Interviewer: Name the target and show both starting sequences.

Designer: It is a TetR-like C-terminal domain-containing protein from unclassified Clostridium.

Target sequence: MAEVNSFNDPSKCQDSFINLCRYLHKNRSFYLSCFQYVGQNSLRDYLQNFYYELIRMNLSVQYSEAGIRLSSDELNLMARMEAYSYVGIVFDWVRDGMNNDYGRYFDHLASIRKIEMSYNKMTEKSMMQNH

Starting binder, the first incumbent: MTKKELEELIKDQPKEIQDELMSKFKDYEKAEADDDDDDDDEKIMAKAKFLLPIMFLEFYMSLQ

Predicted starting complex, target first:
């Protein structure tokens, strides 16, 4: 079997992520300056808008599959809240000097997300059963 | 990362996301090809505007 590009493999995805983090660490003082800049077209604003759009589309599919109806305003706000959170986490990590435990930090974020997803499934079942 | 690898990574994303990432990939490739010994601020920014979205996409996809 040909070697599979394993973006769906958490172990392989973590390695690729760590390699990108090493590059960002090499240039961290510049990225810290970029994140402190708050003018138009800032790096922070760009990332927040990109993450917002990506998350919004994924949440729309996730909640539709769960049978949960959200208004457009509700969906957009949830996606914006998540985008702010992820950008803030990356910014804090960069500001803190990109400390050597990011691989474990990545594992903790993935674990927290799985817990959140399990809770949402339990809430979905409760709502469906009350129908 | 090659263009083919990027296309495979993003193939299931909406067209707008694919177009944005392909546009930033072109800027990233240009910054990489023009690199002699030191990156200037514009090259470092172009690399960040591609690498950080890709980092997030890989992380977010690992949760799905």
């Amino acid at each position: 079997m040909a070697e599979v590009n394993s973006f769906n493999d958490p172990s392989k995805c973590q390695d690729s992520f760590i390699n990108l983090c090493r590059y960002l660490h090499k240039n961290r003082s510049f990225y810290l300056s970029c994140f402190q800049y708050v003018g138009q077209n800032s790096l922070r604003d760009y990332l927040q808008n990109f993450y917002y759009e990506l998350i919004r589309m994924n949440l729309s599919v996730q909640y539709s599959e769960a049978g949960i109806r959200l208004s457009s305003d509700e969906l957009n706000l949830m996606a914006r809240m998540e985008a702010y959170s992820y950008v803030g986490i990356v910014f804090d990590w960069v500001r803190d000097g990109m400390n050597n435990d990011y691989g474990r930090y990545f594992d903790h974020l993935a674990s927290i997300r799985k817990i959140e997803m399990s809770y949402n499934k339990m809430t979905e079942k409760s709502m469906m059963q009350n129908h | 990362m090659t263009k083919k690898e990027l296309e495979e990574l993003i193939k299931d994303q909406p067209k707008e996301i694919q177009d944005e990432l392909m546009s930033k990939f072109k800027d990233y490739e240009k910054a990489e090809a023009d690199d002699d010994d030191d990156d200037d601020d514009e090259k470092i920014m172009a690399k960040a505007k591609f690498l950080l979205p890709i980092m997030f996409l890989e992380f977010y996809m690992s949760l799905q």

Every structure and binding outcome discussed here is computed; none has been measured.

Interviewer: Briefly: methionine in place of Ile44 and binding?

Designer: Predicted to improve it, so the edit is carried forward. Ile44 sits in the binder's helix 3 against the target's Asn27, Phe30 and Tyr31. Met44 keeps Asn27 and Phe30 but drops Tyr31. The contact list doesn't explain the gain; methionine's longer, unbranched side chain may simply fit better here.

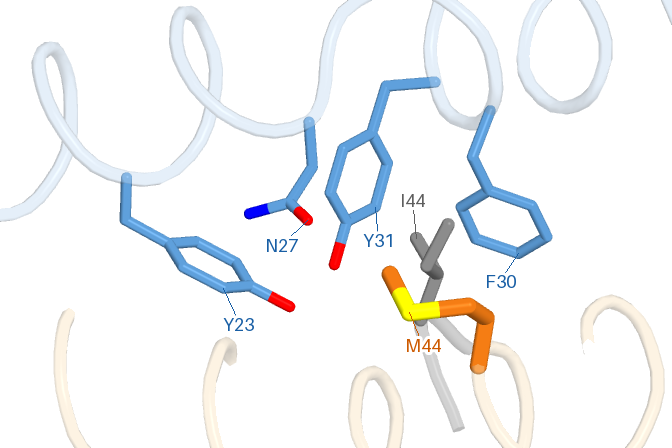
Methionine in place of Ile44, near target residues Tyr23, Asn27, Phe30 and Tyr31; old side chain gray, new one orange, target residues blue. Dashes in these pictures mark polar contacts in a single prediction; the text goes by what most predictions agree on, which may be fewer bonds.

Interviewer: Is this binder improved by serine in place of Pro53?

Designer: It appears so, by prediction, and Ser53 joins the incumbent. Pro53, also in helix 3, packs against the target's Leu47 and Phe50; Ser53 keeps only Phe50. Nearby, Met44 gains Tyr31, including a hydrogen bond from its own backbone. Serine is small and polar, which may suit this spot better than a greasy contact.

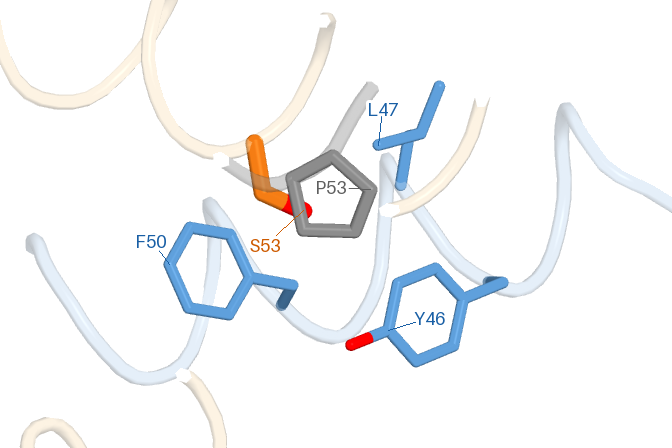
Serine in place of Pro53, with target residues Tyr46, Leu47 and Phe50.

Interviewer: Is the variant with leucine in place of Phe56 predicted to be the better binder here?

Designer: No, predicted worse, so the incumbent stands. Phe56 in helix 3 reaches the target's Tyr51, Tyr86, Val87 and Val90. Leu56 holds Tyr51 and picks up Leu47, but loses the other three. The hydrogen bond from the binder's Glu58 to the target's Ser16 also goes. Leucine probably lacks the aromatic bulk to fill this pocket.

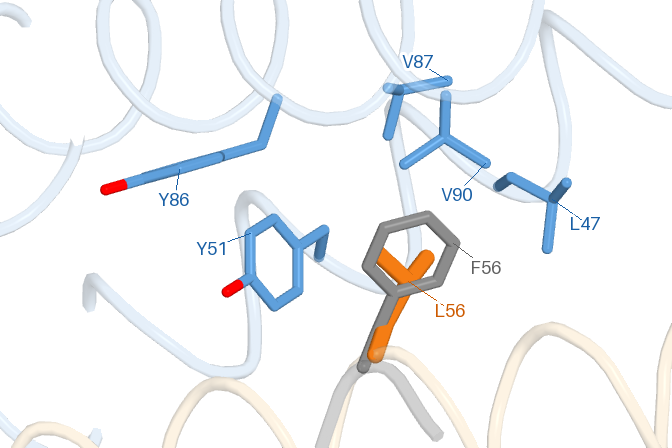
Leucine in place of Phe56, with target residues Leu47, Tyr51, Tyr86, Val87 and Val90.

Interviewer: In terms of binding, is methionine in place of Phe56 an improvement or a regression over the incumbent?

Designer: A regression, by prediction; Phe56 stays. Met56 ends up touching the same pair as leucine did, the target's Leu47 and Tyr51, and again misses Tyr86, Val87 and Val90. Methionine is longer than leucine but still has no ring, so the missing aromatic group is the likelier culprit.

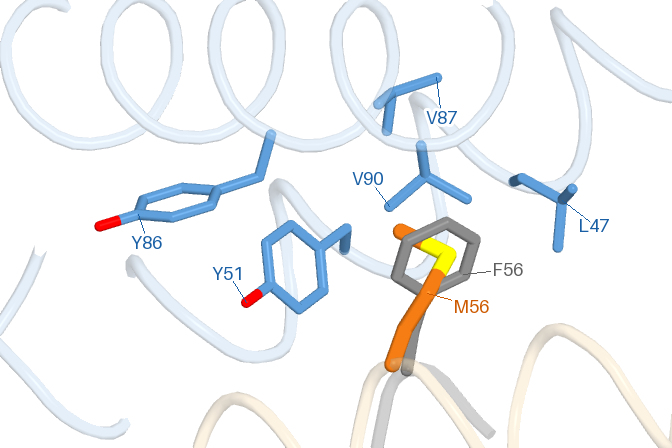
Methionine in place of Phe56, with target residues Leu47, Tyr51, Tyr86, Val87 and Val90.

Interviewer: Could I trouble you to assess whether four edits together, valine for Leu9, methionine for Leu21, serine for Asp41 and alanine for Glu58, turn this into a better or a worse binder?

Designer: A much worse one, by prediction, and all four are dropped. Val9 and Met21 keep their predecessors' contacts, with the target's Phe7 and Phe50 respectively. Ser41 trades Phe30 for Tyr37. Ala58 touches Phe7 and Phe17 but cannot make Glu58's side-chain hydrogen bond to Ser16. That loss may contribute, but the whole pose shifts and no single edit can be blamed.

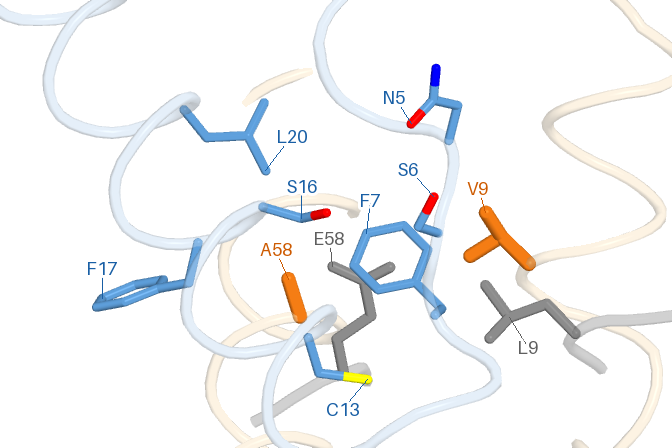
Alanine in place of Glu58 and valine in place of Leu9, around target residues Asn5, Ser6, Phe7, Cys13, Ser16, Phe17 and Leu20.

Interviewer: Briefly: glycine for Glu16, methionine for Asp41, alanine for Ser53 and arginine for Leu63, and binding?

Designer: Predicted to impair it; the incumbent remains. Gly16 loses Glu16's contact with the target's Met57, and Arg63 loses Leu63's packing on Ala110 and Arg113. Met41 moves from Phe30 to Tyr37, while Ala53 leaves Phe50 for a faint touch on Tyr46. Putting a positive charge near the target's Arg113 looks unfavorable, though the round cannot separate the four.

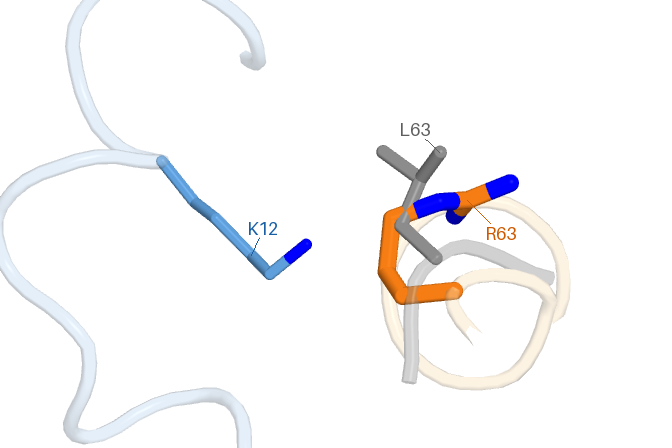
Arginine in place of Leu63, with target residue Lys12 and the old binder laid onto the new pose.

Interviewer: Is this binder improved by asparagine in place of Gln64?

Designer: It appears not; binding is predicted to worsen, and Gln64 stays. At the binder's C-terminal end, Gln64 hydrogen-bonds to the target's Gln62. Asn64 has the same amide group on a shorter side chain, and only grazes Gln62 and Arg113. It is probably too short to keep the bond.

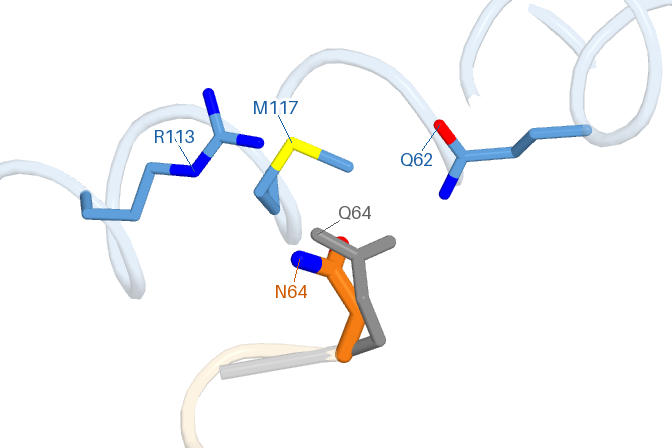
Asparagine in place of Gln64, with target residues Gln62, Arg113 and Met117.

Interviewer: Is the variant with aspartate in place of Ser62 predicted to be the better binder here?

Designer: No, predicted comparable, so the incumbent is kept. Ser62, late in helix 3, makes only slight contact with the target's Cys13; Asp62 packs against Ser16 instead. Elsewhere, Met44 gains Ser33 and Cys34 but loses Asn27 and its backbone hydrogen bond to Tyr31. These gains and losses may roughly cancel.

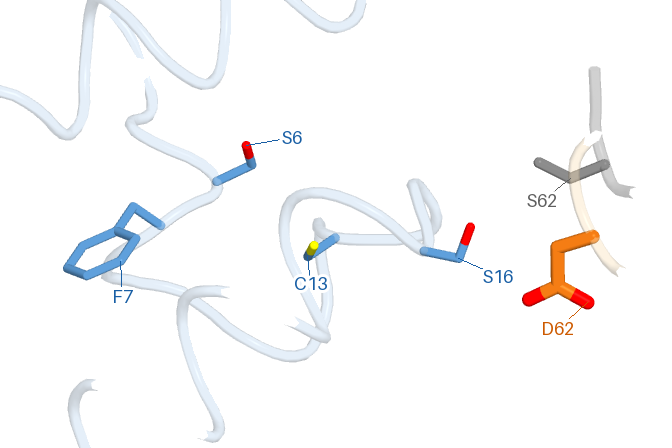
Aspartate in place of Ser62, with target residues Ser6, Phe7, Cys13 and Ser16.

Interviewer: In terms of binding, are proline for Glu16, valine for Ile17, aspartate for Glu20 and leucine for Phe56, taken together, an improvement or a regression over the incumbent?

Designer: A regression, by prediction; none is adopted. Pro16 still meets the target's Met57. Val17 keeps only Leu54 of Ile17's four contacts, and Asp20 keeps the hydrogen bond to Tyr46 but not the packing on Tyr46 and Phe50. Leu56 again loses Tyr86 and Val90. Leucine at 56 also did worse alone, so it is a likely contributor, but the other three remain untested singly.

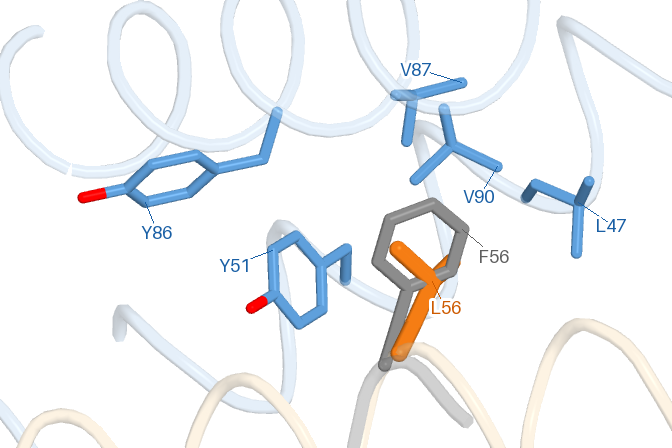
Leucine in place of Phe56, with target residues Leu47, Tyr51, Tyr86, Val87 and Val90.

Interviewer: Could I trouble you to assess whether proline for Glu16, leucine for Lys24, glutamate for Asp39 and alanine for Met55 turn this into a better or a worse binder?

Designer: A better one, by prediction, and all four enter the incumbent. Pro16 keeps the target's Met57, and Leu24 keeps Tyr46. Position 39 has no steady contact before or after. Ala55 swaps Phe17 and Leu20 for Tyr23. The pose shifts, moving Met44 onto Ser33, Cys34 and Tyr37. Leucine is a natural partner for a tyrosine ring, but the credit belongs to the set.

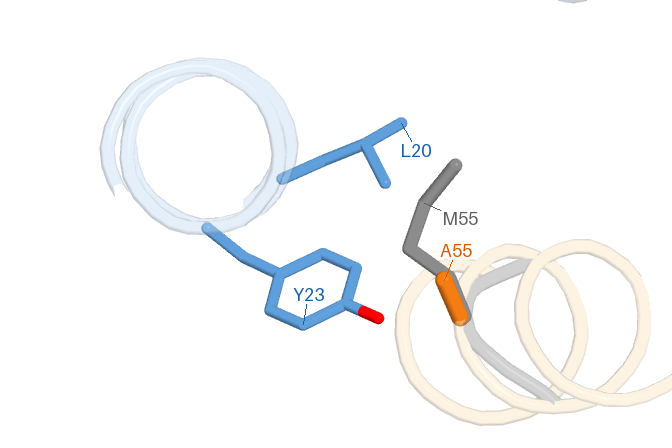
Alanine in place of Met55, with target residues Leu20 and Tyr23 and the old binder laid onto the new pose.

Interviewer: Briefly: tyrosine in place of Phe59 and binding?

Designer: Predicted to impair it, so Phe59 stays. In helix 3, Phe59 packs among the target's Ser16, Phe17, Leu20, Tyr51 and Tyr86; Tyr59 keeps just Phe17 and Tyr86. The ring is still there, so the added polar hydroxyl is probably unwelcome in this largely greasy pocket.

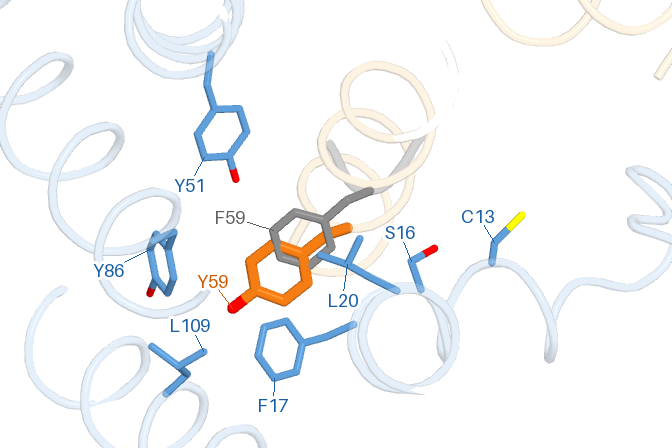
Tyrosine in place of Phe59, with target residues Cys13, Ser16, Phe17, Leu20, Tyr51, Tyr86 and Leu109.

Interviewer: Is this binder improved by methionine in place of Leu63?

Designer: It appears not; the prediction is worse binding, and the incumbent holds. Leu63 now packs on the target's Phe7 and Cys13, and its backbone hydrogen-bonds to Ser6. Met63 gives up all of that for Ala110 as the pose shifts. The longer side chain may not fit the compact site leucine fills.

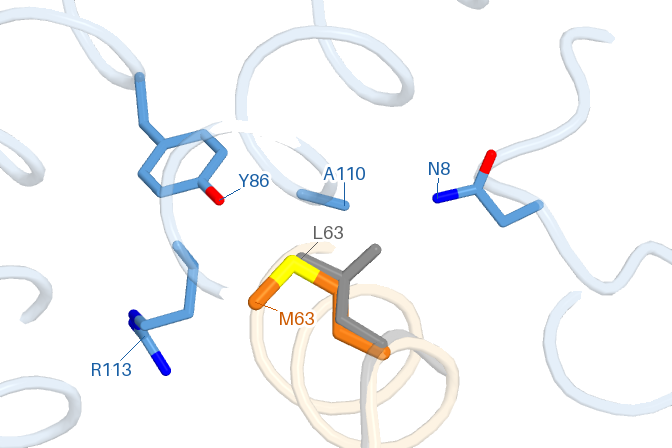
Methionine in place of Leu63, with target residues Asn8, Tyr86, Ala110 and Arg113 and the old binder laid onto the new pose.

Interviewer: Is the variant with phenylalanine in place of Leu52 predicted to be the better binder here?

Designer: No, predicted worse, and Leu52 stays. Leu52 sits in helix 3 against the target's Tyr31, Leu43, Leu47 and Phe91. Phe52 touches more residues, adding Leu20, Leu24, Phe35, Val90 and Val94, yet the pose shifts and the binder's Gln13 loses its hydrogen bond to Asn58. The larger ring may be forcing its way in.

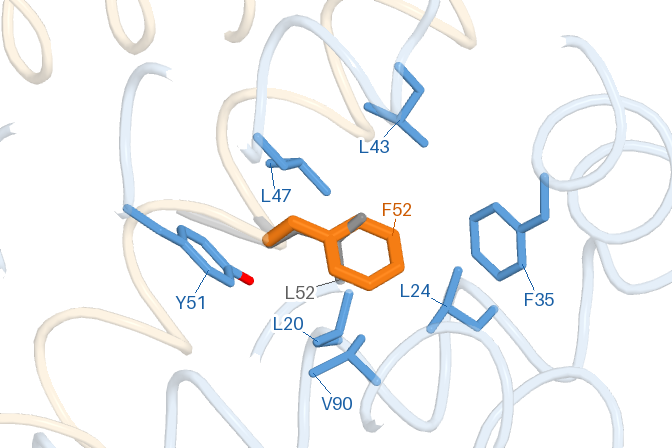
Phenylalanine in place of Leu52, with target residues Leu20, Leu24, Phe35, Leu43, Leu47, Tyr51 and Val90 and the old binder laid onto the new pose.

Interviewer: In terms of binding, is leucine in place of Ser53 an improvement or a regression over the incumbent?

Designer: A large regression, by prediction; Ser53 is retained. Leu53 adds the target's Leu47 and Tyr51 to Phe50, but helix 2 pays: Pro16 loses Met57, Ile17 loses Leu54, and Gln13 again loses Asn58. Leucine's bulk probably pushes the binder out of place.

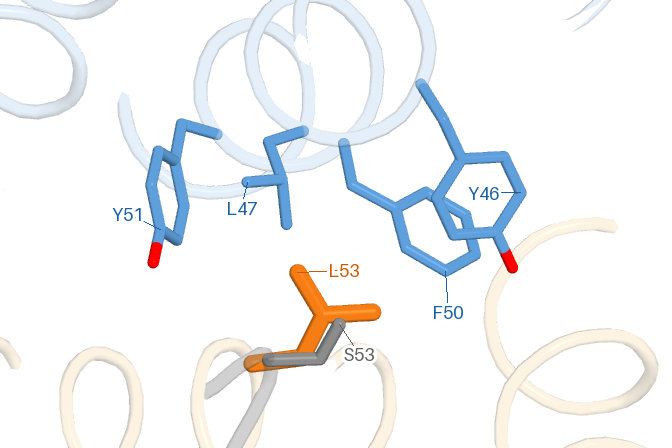
Leucine in place of Ser53, with target residues Tyr46, Leu47, Phe50 and Tyr51 and the old binder laid onto the new pose.

Interviewer: Could I trouble you to assess whether arginine for Gln13, isoleucine for Leu21, glycine for Asp41 and threonine for Ser53 turn this into a better or a worse binder?

Designer: A worse one, by prediction, and the incumbent is unchanged. Arg13 lacks Gln13's hydrogen bond to the target's Asn58. Ile21 still packs on Phe50, and Gly41 loses only a faint touch on Tyr37 and Val38. Thr53 keeps Phe50 and adds a backbone hydrogen bond to Tyr51. The lost bond at 13 may matter, but the edits came together.

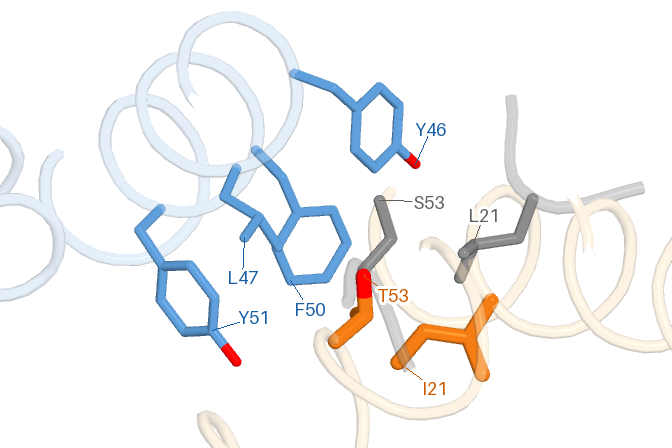
Threonine in place of Ser53 and isoleucine in place of Leu21, with target residues Tyr46, Leu47, Phe50 and Tyr51.

Interviewer: Briefly: tyrosine in place of Leu63 and binding?

Designer: Predicted to impair it badly, so Leu63 stays. Tyr63 gains a hydrogen bond to the target's Asp107 and packs there and on Ala110, but abandons Ser6, Phe7 and Cys13. The pose shifts too. Tyrosine is probably too large for leucine's site, and its new polar bond doesn't make up for that.

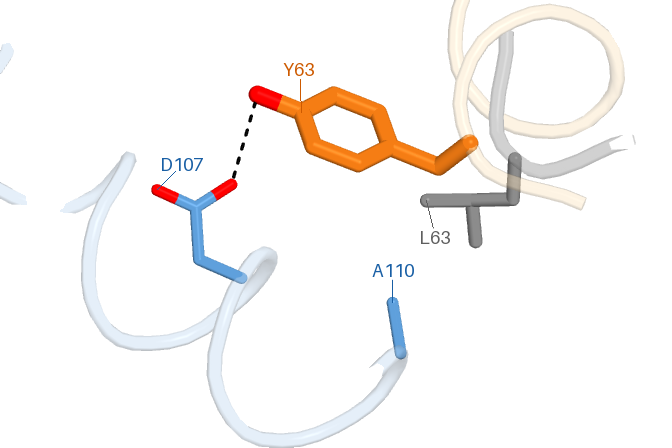
Tyrosine in place of Leu63, with target residues Asp107 and Ala110 and the old binder laid onto the new pose.

Interviewer: Which design stands at the end?

Designer: The incumbent from the round that brought in Pro16, Leu24, Glu39 and Ala55, on top of Met44 and Ser53. It is predicted to bind far better than the start.

Final binder: MTKKELEELIKDQPKPIQDELMSLFKDYEKAEADDDDDEDDEKMMAKAKFLLSIAFLEFYMSLQ

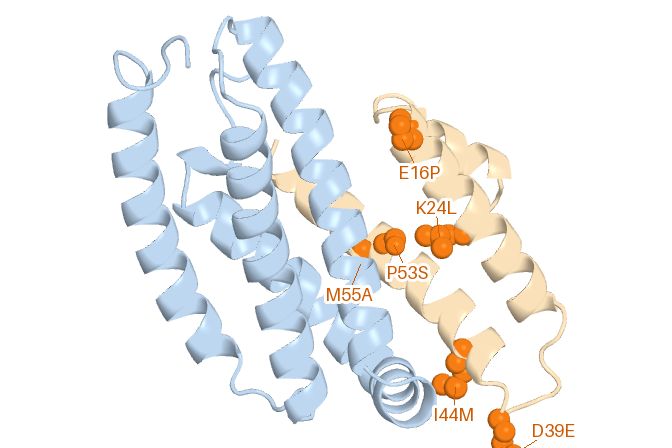
The whole final complex, target pale blue and binder pale orange, with side chains that differ from the start as orange spheres.

Interviewer: So what does this target want from a binder?

Designer: The predictions favor a greasy helix 3 with well-sized side chains. Position 56 wants phenylalanine: leucine and methionine both fall short beside the target's Tyr51, Val87 and Val90. Position 59 wants phenylalanine without tyrosine's hydroxyl. Positions 52 and 63 want leucine; larger rings do worse at both, as does methionine at 63. Methionine serves well at 44.

Around these, position 53 favors small, polar serine, with leucine clearly to be avoided; alanine and threonine were tried only in losing sets. Gln64 needs its full length to reach the target's Gln62, while position 62 tolerates serine or aspartate. In helix 2, Pro16, Ile17, Leu21 and Leu24 line the target's Tyr46, Phe50, Leu54 and Met57, though their separate contributions are unproven. Above all, extra contacts are no guarantee: avoid bulk that gains neighbors but shifts the pose.